User: The target's only tryptophan sits near the end of its chain, in a helix full of phenylalanines and leucines, and a small three-helix-like protein is docked against it. The target is an ATP-binding protein from Campylobacterales, and the binder is a minibinder of 89 residues.

Target sequence: MDKFNQTLLFREYLKYGYYPFYFDKKSHYLLKLNETINAVIEIDIPSIFSIEYQNIRNLKKLIRVVCESHPYTPNIKELLGKMEMREDYRSLYRYLDYLHKAKVLKLIRASSRGDNIFSKPEKIYLNNTNLHHGYCDEAQIGTIREVFFMSMNFEHTITIPKKGDFLIDNKYLFEIGGKNKSFKQIKDIPNSFVVSDDIEIGSGNKIPLWLFGFLY

Starting binder sequence: GRSSSSSAFWIARLLRMAQRFRGARRAERLRREIEAEFGPDEAAHAIRILREQVRPFRRIGPPILERLERELEVAIDALEEVLRRRRRR

In silico complex, binder last:
Amino acid sequence: MDKFNQTLLFREYLKYGYYPFYFDKKSHYLLKLNETINAVIEIDIPSIFSIEYQNIRNLKKLIRVVCESHPYTPNIKELLGKMEMREDYRSLYRYLDYLHKAKVLKLIRASSRGDNIFSKPEKIYLNNTNLHHGYCDEAQIGTIREVFFMSMNFEHTITIPKKGDFLIDNKYLFEIGGKNKSFKQIKDIPNSFVVSDDIEIGSGNKIPLWLFGFLY
Amino acid sequence: GRSSSSSAFWIARLLRMAQRFRGARRAERLRREIEAEFGPDEAAHAIRILREQVRPFRRIGPPILERLERELEVAIDALEEVLRRRRRR
Repeated sequence: MDKFNQTLLFREYLKYGYYPFYFDKKSHYLLKLNETINAVIEIDIPSIFSIEYQNIRNLKKLIRVVCESHPYTPNIKELLGKMEMREDYRSLYRYLDYLHKAKVLKLIRASSRGDNIFSKPEKIYLNNTNLHHGYCDEAQIGTIREVFFMSMNFEHTITIPKKGDFLIDNKYLFEIGGKNKSFKQIKDIPNSFVVSDDIEIGSGNKIPLWLFGFLY
Repeated sequence: GRSSSSSAFWIARLLRMAQRFRGARRAERLRREIEAEFGPDEAAHAIRILREQVRPFRRIGPPILERLERELEVAIDALEEVLRRRRRR
């Protein structure tokens, strides 16, 4: 069988293609990416935001907790418990903000809160798919698809709606899924679309996920 | 390539090229890279697939899909130049 699957080669991009690195093997790519993230946390963030060295451990632990979670509404009290932090909520929100500004995490608010500044995040993602593969031990495909879509749309306003996965520019609803993702549940919602992984060509309101790579 | 197996690598290559360049000369730089990496058969195949994606975007109008259409058209124009240059030779 001499068939090549474009979606398989796209998955190599999701894993290895985002950062420019010199490497002999793909395993060296992910190792160097992990070292780069650690340098951001250990050197860049403390220098830029004037945080104390003993709090670097908390930044790393926070990223780890995000890696082990599904991208859903964080329970801040549970997050503080998992972090073993006895600091107030203010410190946790500062760490999340630092990691967001450093492009390690992406914090996304609920659509229902409008444009209110400093809303608690509705979902927390790694900033891109390579970071997820490189820093997290496990990469759930559903999460990777959402991270790809979200990261490629960085120039647009992204919020979390009550239905669907993402609301873009406060108006356009997107549902992200695999090859067999149906738009039946959202087809009657105006300005709604399905974004499907594992397809090369879309039809109607079903758009191939890989196309959104052109937005980056 | 004369078969779809040859074209199987074009999506990843095209995405990497499109994402490498920023700024005022992005389209020119993309065009030069595509010309170096794509043969006429690959370009024709890629154009066919990309054009089938662009047609629905013209009527719907979300700014994100309009932007996507514009980026796809930049890539399509670059691929078409490969075909035009071959005919001039």

What does the binder do there?

Expert: The tryptophan is Trp210. Binder residues Trp10 and Ile11 on helix 1 and Leu50 on helix 3 pack against it. Helix 4 covers the neighbouring Leu211, Phe212, Phe214 and Leu215, and its Arg67 forms a salt bridge with target Glu155. The structures and the rankings of binding are both computed, and no experiment backs them.

User: Take Arg22Met, in the loop after helix 1. Arg22 packs on target Tyr216 and hydrogen-bonds to its backbone. How does the candidate do?

Expert: With Arg22Met, predicted affinity decreases, so the starting design remains the incumbent. Met22 leaves Tyr216 and packs on target Phe23 instead. Methionine's side chain can't replace arginine's hydrogen bond, which may be part of the cost, but the whole pose also shifts, so the cause is uncertain.

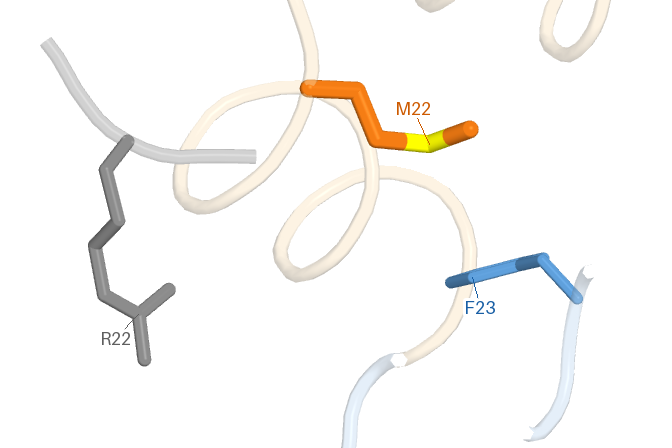
Arg22Met in close-up, with the old side chain gray, the new one orange and target residue Phe23 blue; the old binder is laid onto the new pose. In every panel, a dashed line is a polar contact in that particular model; a bond that most other predictions lack is treated as absent in the text.

User: Next, Leu15Val + Ile49Val + Phe57Leu, which trims one side chain on helix 1 and two on helix 3. What happens?

Expert: Leu15Val + Ile49Val + Phe57Leu comes out ahead in the prediction and becomes the incumbent. Val15 keeps target Gly213 and Phe214 but loses Phe10. Residue 49 trades Ile201 for Trp210, and Leu57 has only a marginal contact with Ile207, where Phe57 packed. The contacts mostly shrink, so they don't explain the gain, and it can't be assigned to any one change.

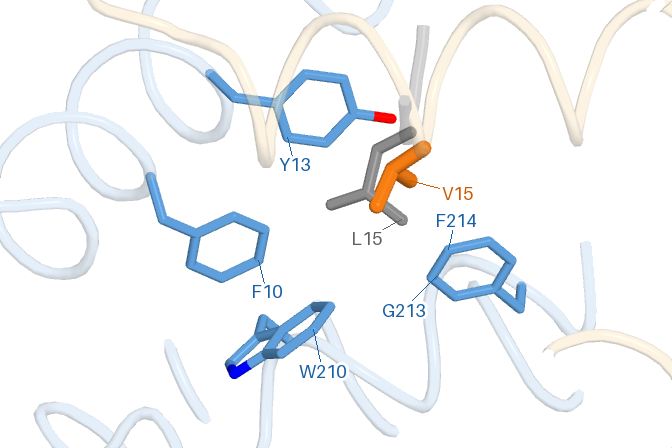
Leu15Val in close-up, with target residues Phe10, Tyr13, Trp210, Gly213 and Phe214.

User: Leu65, on helix 4, packs on target Phe193, Ile207 and Phe212. What does Leu65Phe do?

Expert: Leu65Phe is predicted to be beneficial, and it is carried forward. Phe65 keeps all three contacts and adds target Phe174, while binder Pro62 lets go of Phe193. A larger aromatic side chain plausibly suits a pocket already lined with aromatic rings.

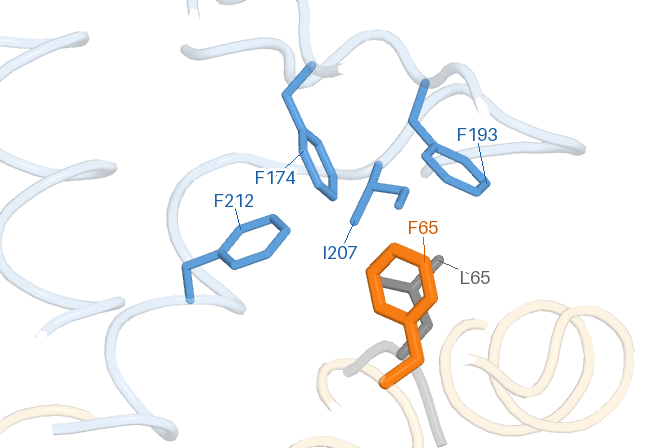
Leu65Phe in close-up, with target residues Phe174, Phe193, Ile207 and Phe212.

User: Now Ile11Ser + Gln19Ile on helix 1, with Ile64Gln on helix 4. Two positions become more polar and one more greasy. Which way does it go?

Expert: Computed binding goes down with Ile11Ser + Gln19Ile + Ile64Gln, and the incumbent stays. Gln19 had hydrogen bonds to target Tyr13 and the backbone of Gly213; Ile19 packs on both, and on Met152 and Tyr216, but has no such bonds. Ser11 gains a hydrogen bond to Gln6 and still touches Trp210. Gln64 gives up Ile64's packing on His156 and Leu215 for faint contacts. The lost hydrogen bonds and lost greasy packing could both matter, but the changes aren't separated.

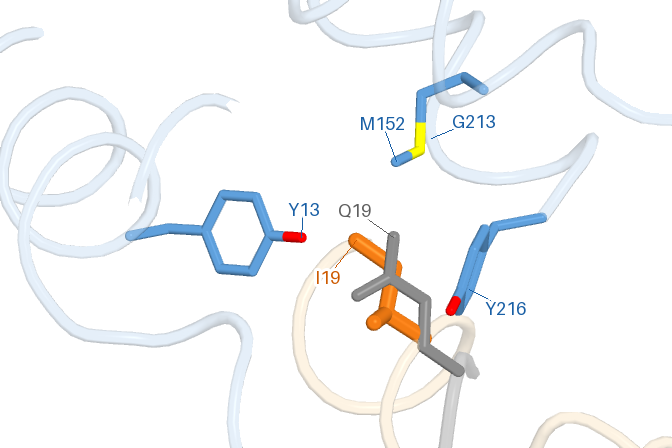
Gln19Ile in close-up, with target residues Tyr13, Met152, Gly213 and Tyr216.

User: What about Arg16Tyr + His45Gln? Arg16, on helix 1, packs on target Tyr22 and Phe23, and His45, on helix 3, lies at the edge near Glu200.

Expert: Arg16Tyr + His45Gln underperforms in silico and is dropped. Tyr16 leaves both aromatic residues for weak contacts with Tyr13, Gly17 and Pro20, and Gln45 loses even the slight contact with Glu200. Weaker contact at both sites fits the result, though neither change is tested alone.

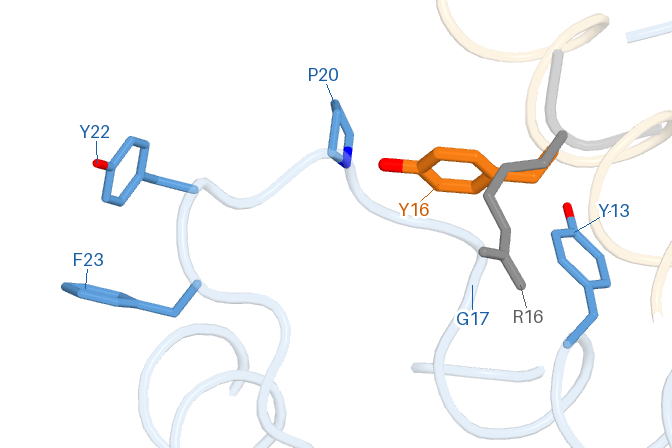
Arg16Tyr in close-up, with target residues Tyr13, Gly17, Pro20, Tyr22 and Phe23.

User: Then Trp10Gly + Ile11Arg, side by side on helix 1 and facing Trp210?

Expert: Trp10Gly + Ile11Arg falls behind the incumbent in the prediction. Both residues packed on target Trp210, and Ile11 also on Gln6; Gly10 and Arg11 hold nothing steadily. Glycine has no side chain to pack with, a likely part of the loss, but the pose shifts too.

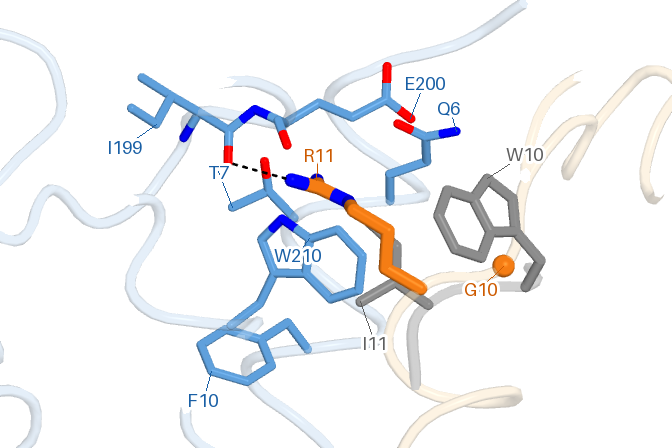
Trp10Gly and Ile11Arg in close-up, with target residues Gln6, Thr7, Phe10, Ile199, Glu200 and Trp210.

User: Consider Leu57Phe + Arg67Val + Leu68Tyr, on helices 3 and 4. Arg67 holds the salt bridge to Glu155 and a hydrogen bond to the backbone of Leu215.

Expert: For Leu57Phe + Arg67Val + Leu68Tyr, predicted affinity drops sharply, and the incumbent stands. Phe57 gains packing on target Ile207 and Leu211, and Tyr68 swaps Leu211 for Phe212 while keeping Leu215. Val67 still packs on Leu215 but loses the salt bridge and hydrogen bond. An uncharged side chain can't pair with Glu155, which probably contributes, though three changes came together.

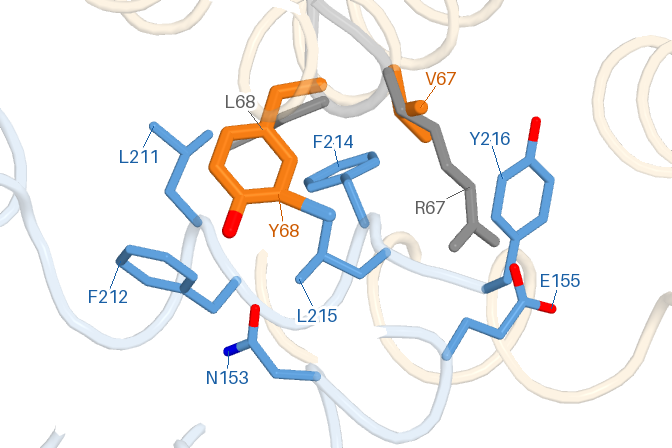
Arg67Val and Leu68Tyr in close-up, with target residues Asn153, Glu155, Leu211, Phe212, Phe214, Leu215 and Tyr216.

User: Phe9, near the start of helix 1, packs on target Leu9. What if it turns acidic, as Phe9Glu?

Expert: Phe9Glu is predicted to be neutral, and the incumbent is kept. Glu9 has no steady target contact, so the packing on Leu9 seems to have been worth little.

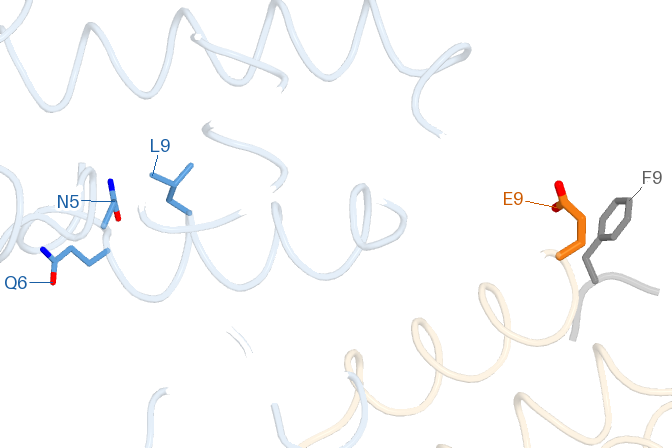
Phe9Glu in close-up, with target residues Asn5, Gln6 and Leu9.

User: And Ser6Thr, just before helix 1?

Expert: Ser6Thr leaves computed binding about level, and the incumbent is unchanged. Neither side chain reaches the target steadily, which fits the flat result.

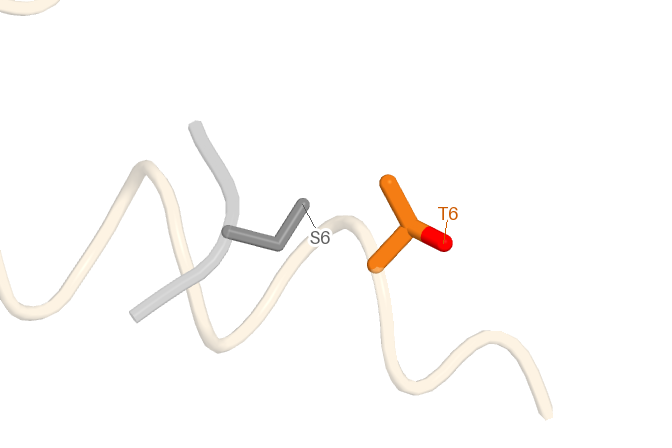
Ser6Thr in close-up, with the old binder laid onto the new pose and no target residue close enough to draw.

User: How about Trp10Gly + Arg16Met + Glu71Arg? The last sits on helix 4, where Glu71 packs on target Phe214.

Expert: Trp10Gly + Arg16Met + Glu71Arg is predicted to be strongly deleterious, so it isn't kept. Arg71 holds on to Phe214 and adds hydrogen bonds to the backbones of Phe214 and Tyr216. Met16 keeps Tyr22, gains Tyr13 and loses Phe23. Gly10 again gives up Trp210. That missing aromatic contact is a reasonable suspect, but the trial doesn't isolate it.

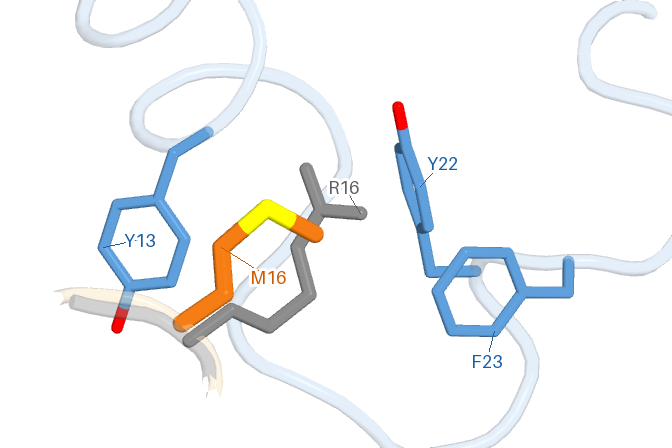
Arg16Met in close-up, with target residues Tyr13, Tyr22 and Phe23.

User: Does a gentler swap at position 10 behave differently? Say Arg2Gln + Phe9Tyr + Trp10Phe.

Expert: Arg2Gln + Phe9Tyr + Trp10Phe still comes out behind the incumbent in the prediction. Phe10 is aromatic but smaller, and it loses Trp210. Tyr9 loses Leu9, a contact that Phe9Glu gave up at no predicted cost, and residue 2 touches nothing before or after. Position 10 is therefore the likeliest source, though not a proven one.

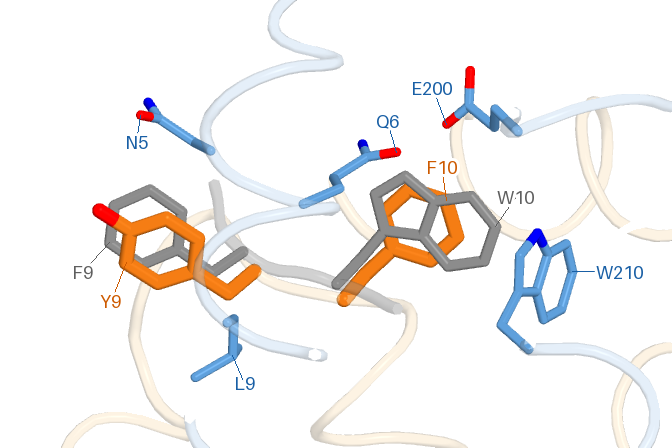
Phe9Tyr and Trp10Phe in close-up, with target residues Asn5, Gln6, Leu9, Glu200 and Trp210.

User: Try Phe9Glu again, now with Pro56Gln. Pro56 is on helix 3 and has no steady target contact.

Expert: Phe9Glu + Pro56Gln outperforms the incumbent in silico and replaces it. Gln56 packs on target Gly202 and Ser203 and hydrogen-bonds to the backbones of Gly204 and Lys206. Nearby, Leu57 and Ile60 gain packing on Ile207, while Ile64 loses His156 and Leu215. Since Phe9Glu alone was neutral, the gain most likely comes from Gln56, whose polar side chain can bond to exposed backbone.

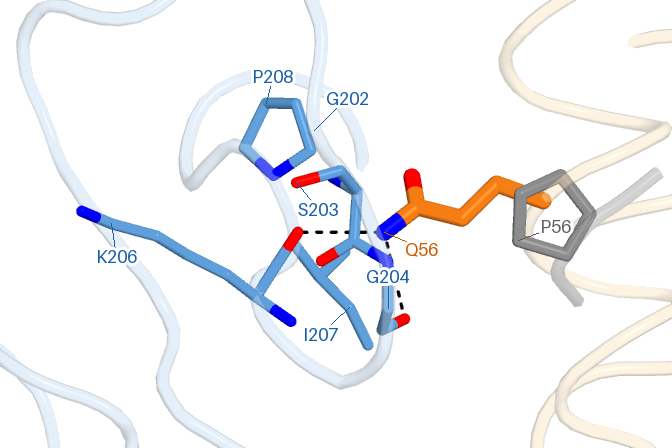
Pro56Gln in close-up, with target residues Gly202, Ser203, Gly204, Lys206, Ile207 and Pro208.

User: Would a greasy ring work at 56? The candidate is Leu14Ile + Gln56Phe + Leu68Asn.

Expert: Leu14Ile + Gln56Phe + Leu68Asn sends computed binding down by a large margin, and the incumbent remains. Phe56 still packs on Gly202 and Ser203 and adds Ile207, but can't make the side-chain hydrogen bonds. Asn68 gains one to the backbone of Leu211 yet loses packing on Phe212. Ile14 keeps Phe214. Losses at 56 and 68 both fit the drop, and their shares are unknown.

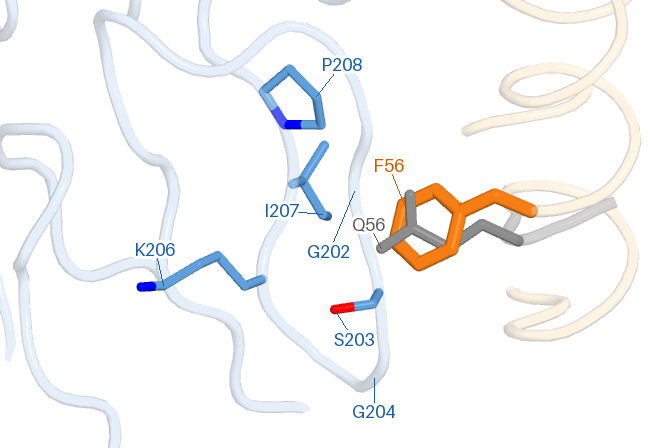
Gln56Phe in close-up, with target residues Gly202, Ser203, Gly204, Lys206, Ile207 and Pro208.

User: Tyrosine is a ring that can hydrogen-bond. What about Gln56Tyr + Phe65Leu?

Expert: With Gln56Tyr + Phe65Leu, predicted affinity decreases, and the incumbent holds. Tyr56 keeps both backbone hydrogen bonds and packs on Gly204 and Ile207 as well. Leu65, however, keeps only Phe212, losing Phe174, Phe193 and Ile207. The loss at 65 fits the earlier gain from Leu65Phe, though Tyr56 isn't cleared.

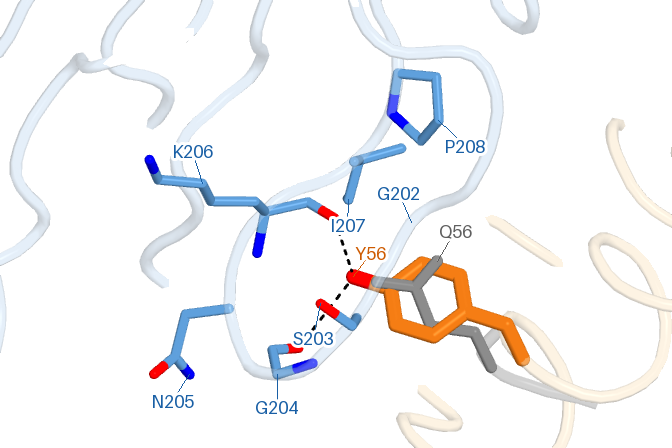
Gln56Tyr in close-up, with target residues Gly202, Ser203, Gly204, Asn205, Lys206, Ile207 and Pro208.

User: And Glu71Lys, which reverses the charge on helix 4?

Expert: Glu71Lys makes no real difference to predicted affinity, so the incumbent stays. Lys71 packs on target Phe214, which Glu71 only grazes in this design. The extra contact brings no predicted benefit, and the contacts don't say why.

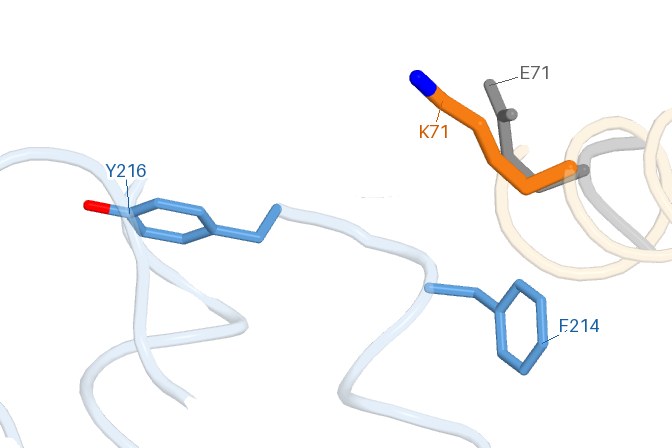
Glu71Lys in close-up, with target residues Phe214 and Tyr216.

User: Which design is best overall, then?

Expert: The best is the candidate that brought in Phe9Glu + Pro56Gln, on top of Leu15Val, Ile49Val, Phe57Leu and Leu65Phe. Its predicted affinity is far above the starting design's.

Final binder sequence: GRSSSSSAEWIARLVRMAQRFRGARRAERLRREIEAEFGPDEAAHAIRVLREQVRQLRRIGPPIFERLERELEVAIDALEEVLRRRRRR

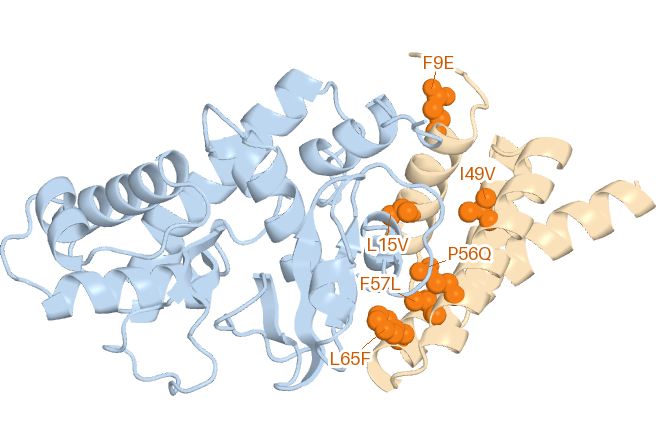
The whole final complex, with the target pale blue, the binder pale orange and the side chains that differ from the start shown as orange spheres.

User: So what does this target want from a binder?

Expert: The predictions favor a greasy core with polar anchors around it. On helix 4, a phenylalanine at 65 suits the pocket of Phe174, Phe193, Ile207 and Phe212, and leucine at 68 covers Leu211, Phe212 and Leu215. On helix 3, position 56 wants a side chain that can hydrogen-bond to the backbones of Gly204 and Lys206; glutamine has the best support.

Other positions carry more doubt. Arg67 is worth keeping for Glu155, Gln19 for the backbone of Gly213, and Trp10 and Ile11 for the area around Trp210, but their replacements were tested only in combinations. Arg22 also looks worth keeping, although its one replacement shifted the pose. Positions 6 and 9 tolerate change, as does 71 for lysine.

What to avoid is trading a polar anchor for grease, or shrinking a side chain that fills the aromatic pocket. Nor is more contact always better: trimming 15, 49 and 57 together came out ahead, and added packing at 71 changed nothing.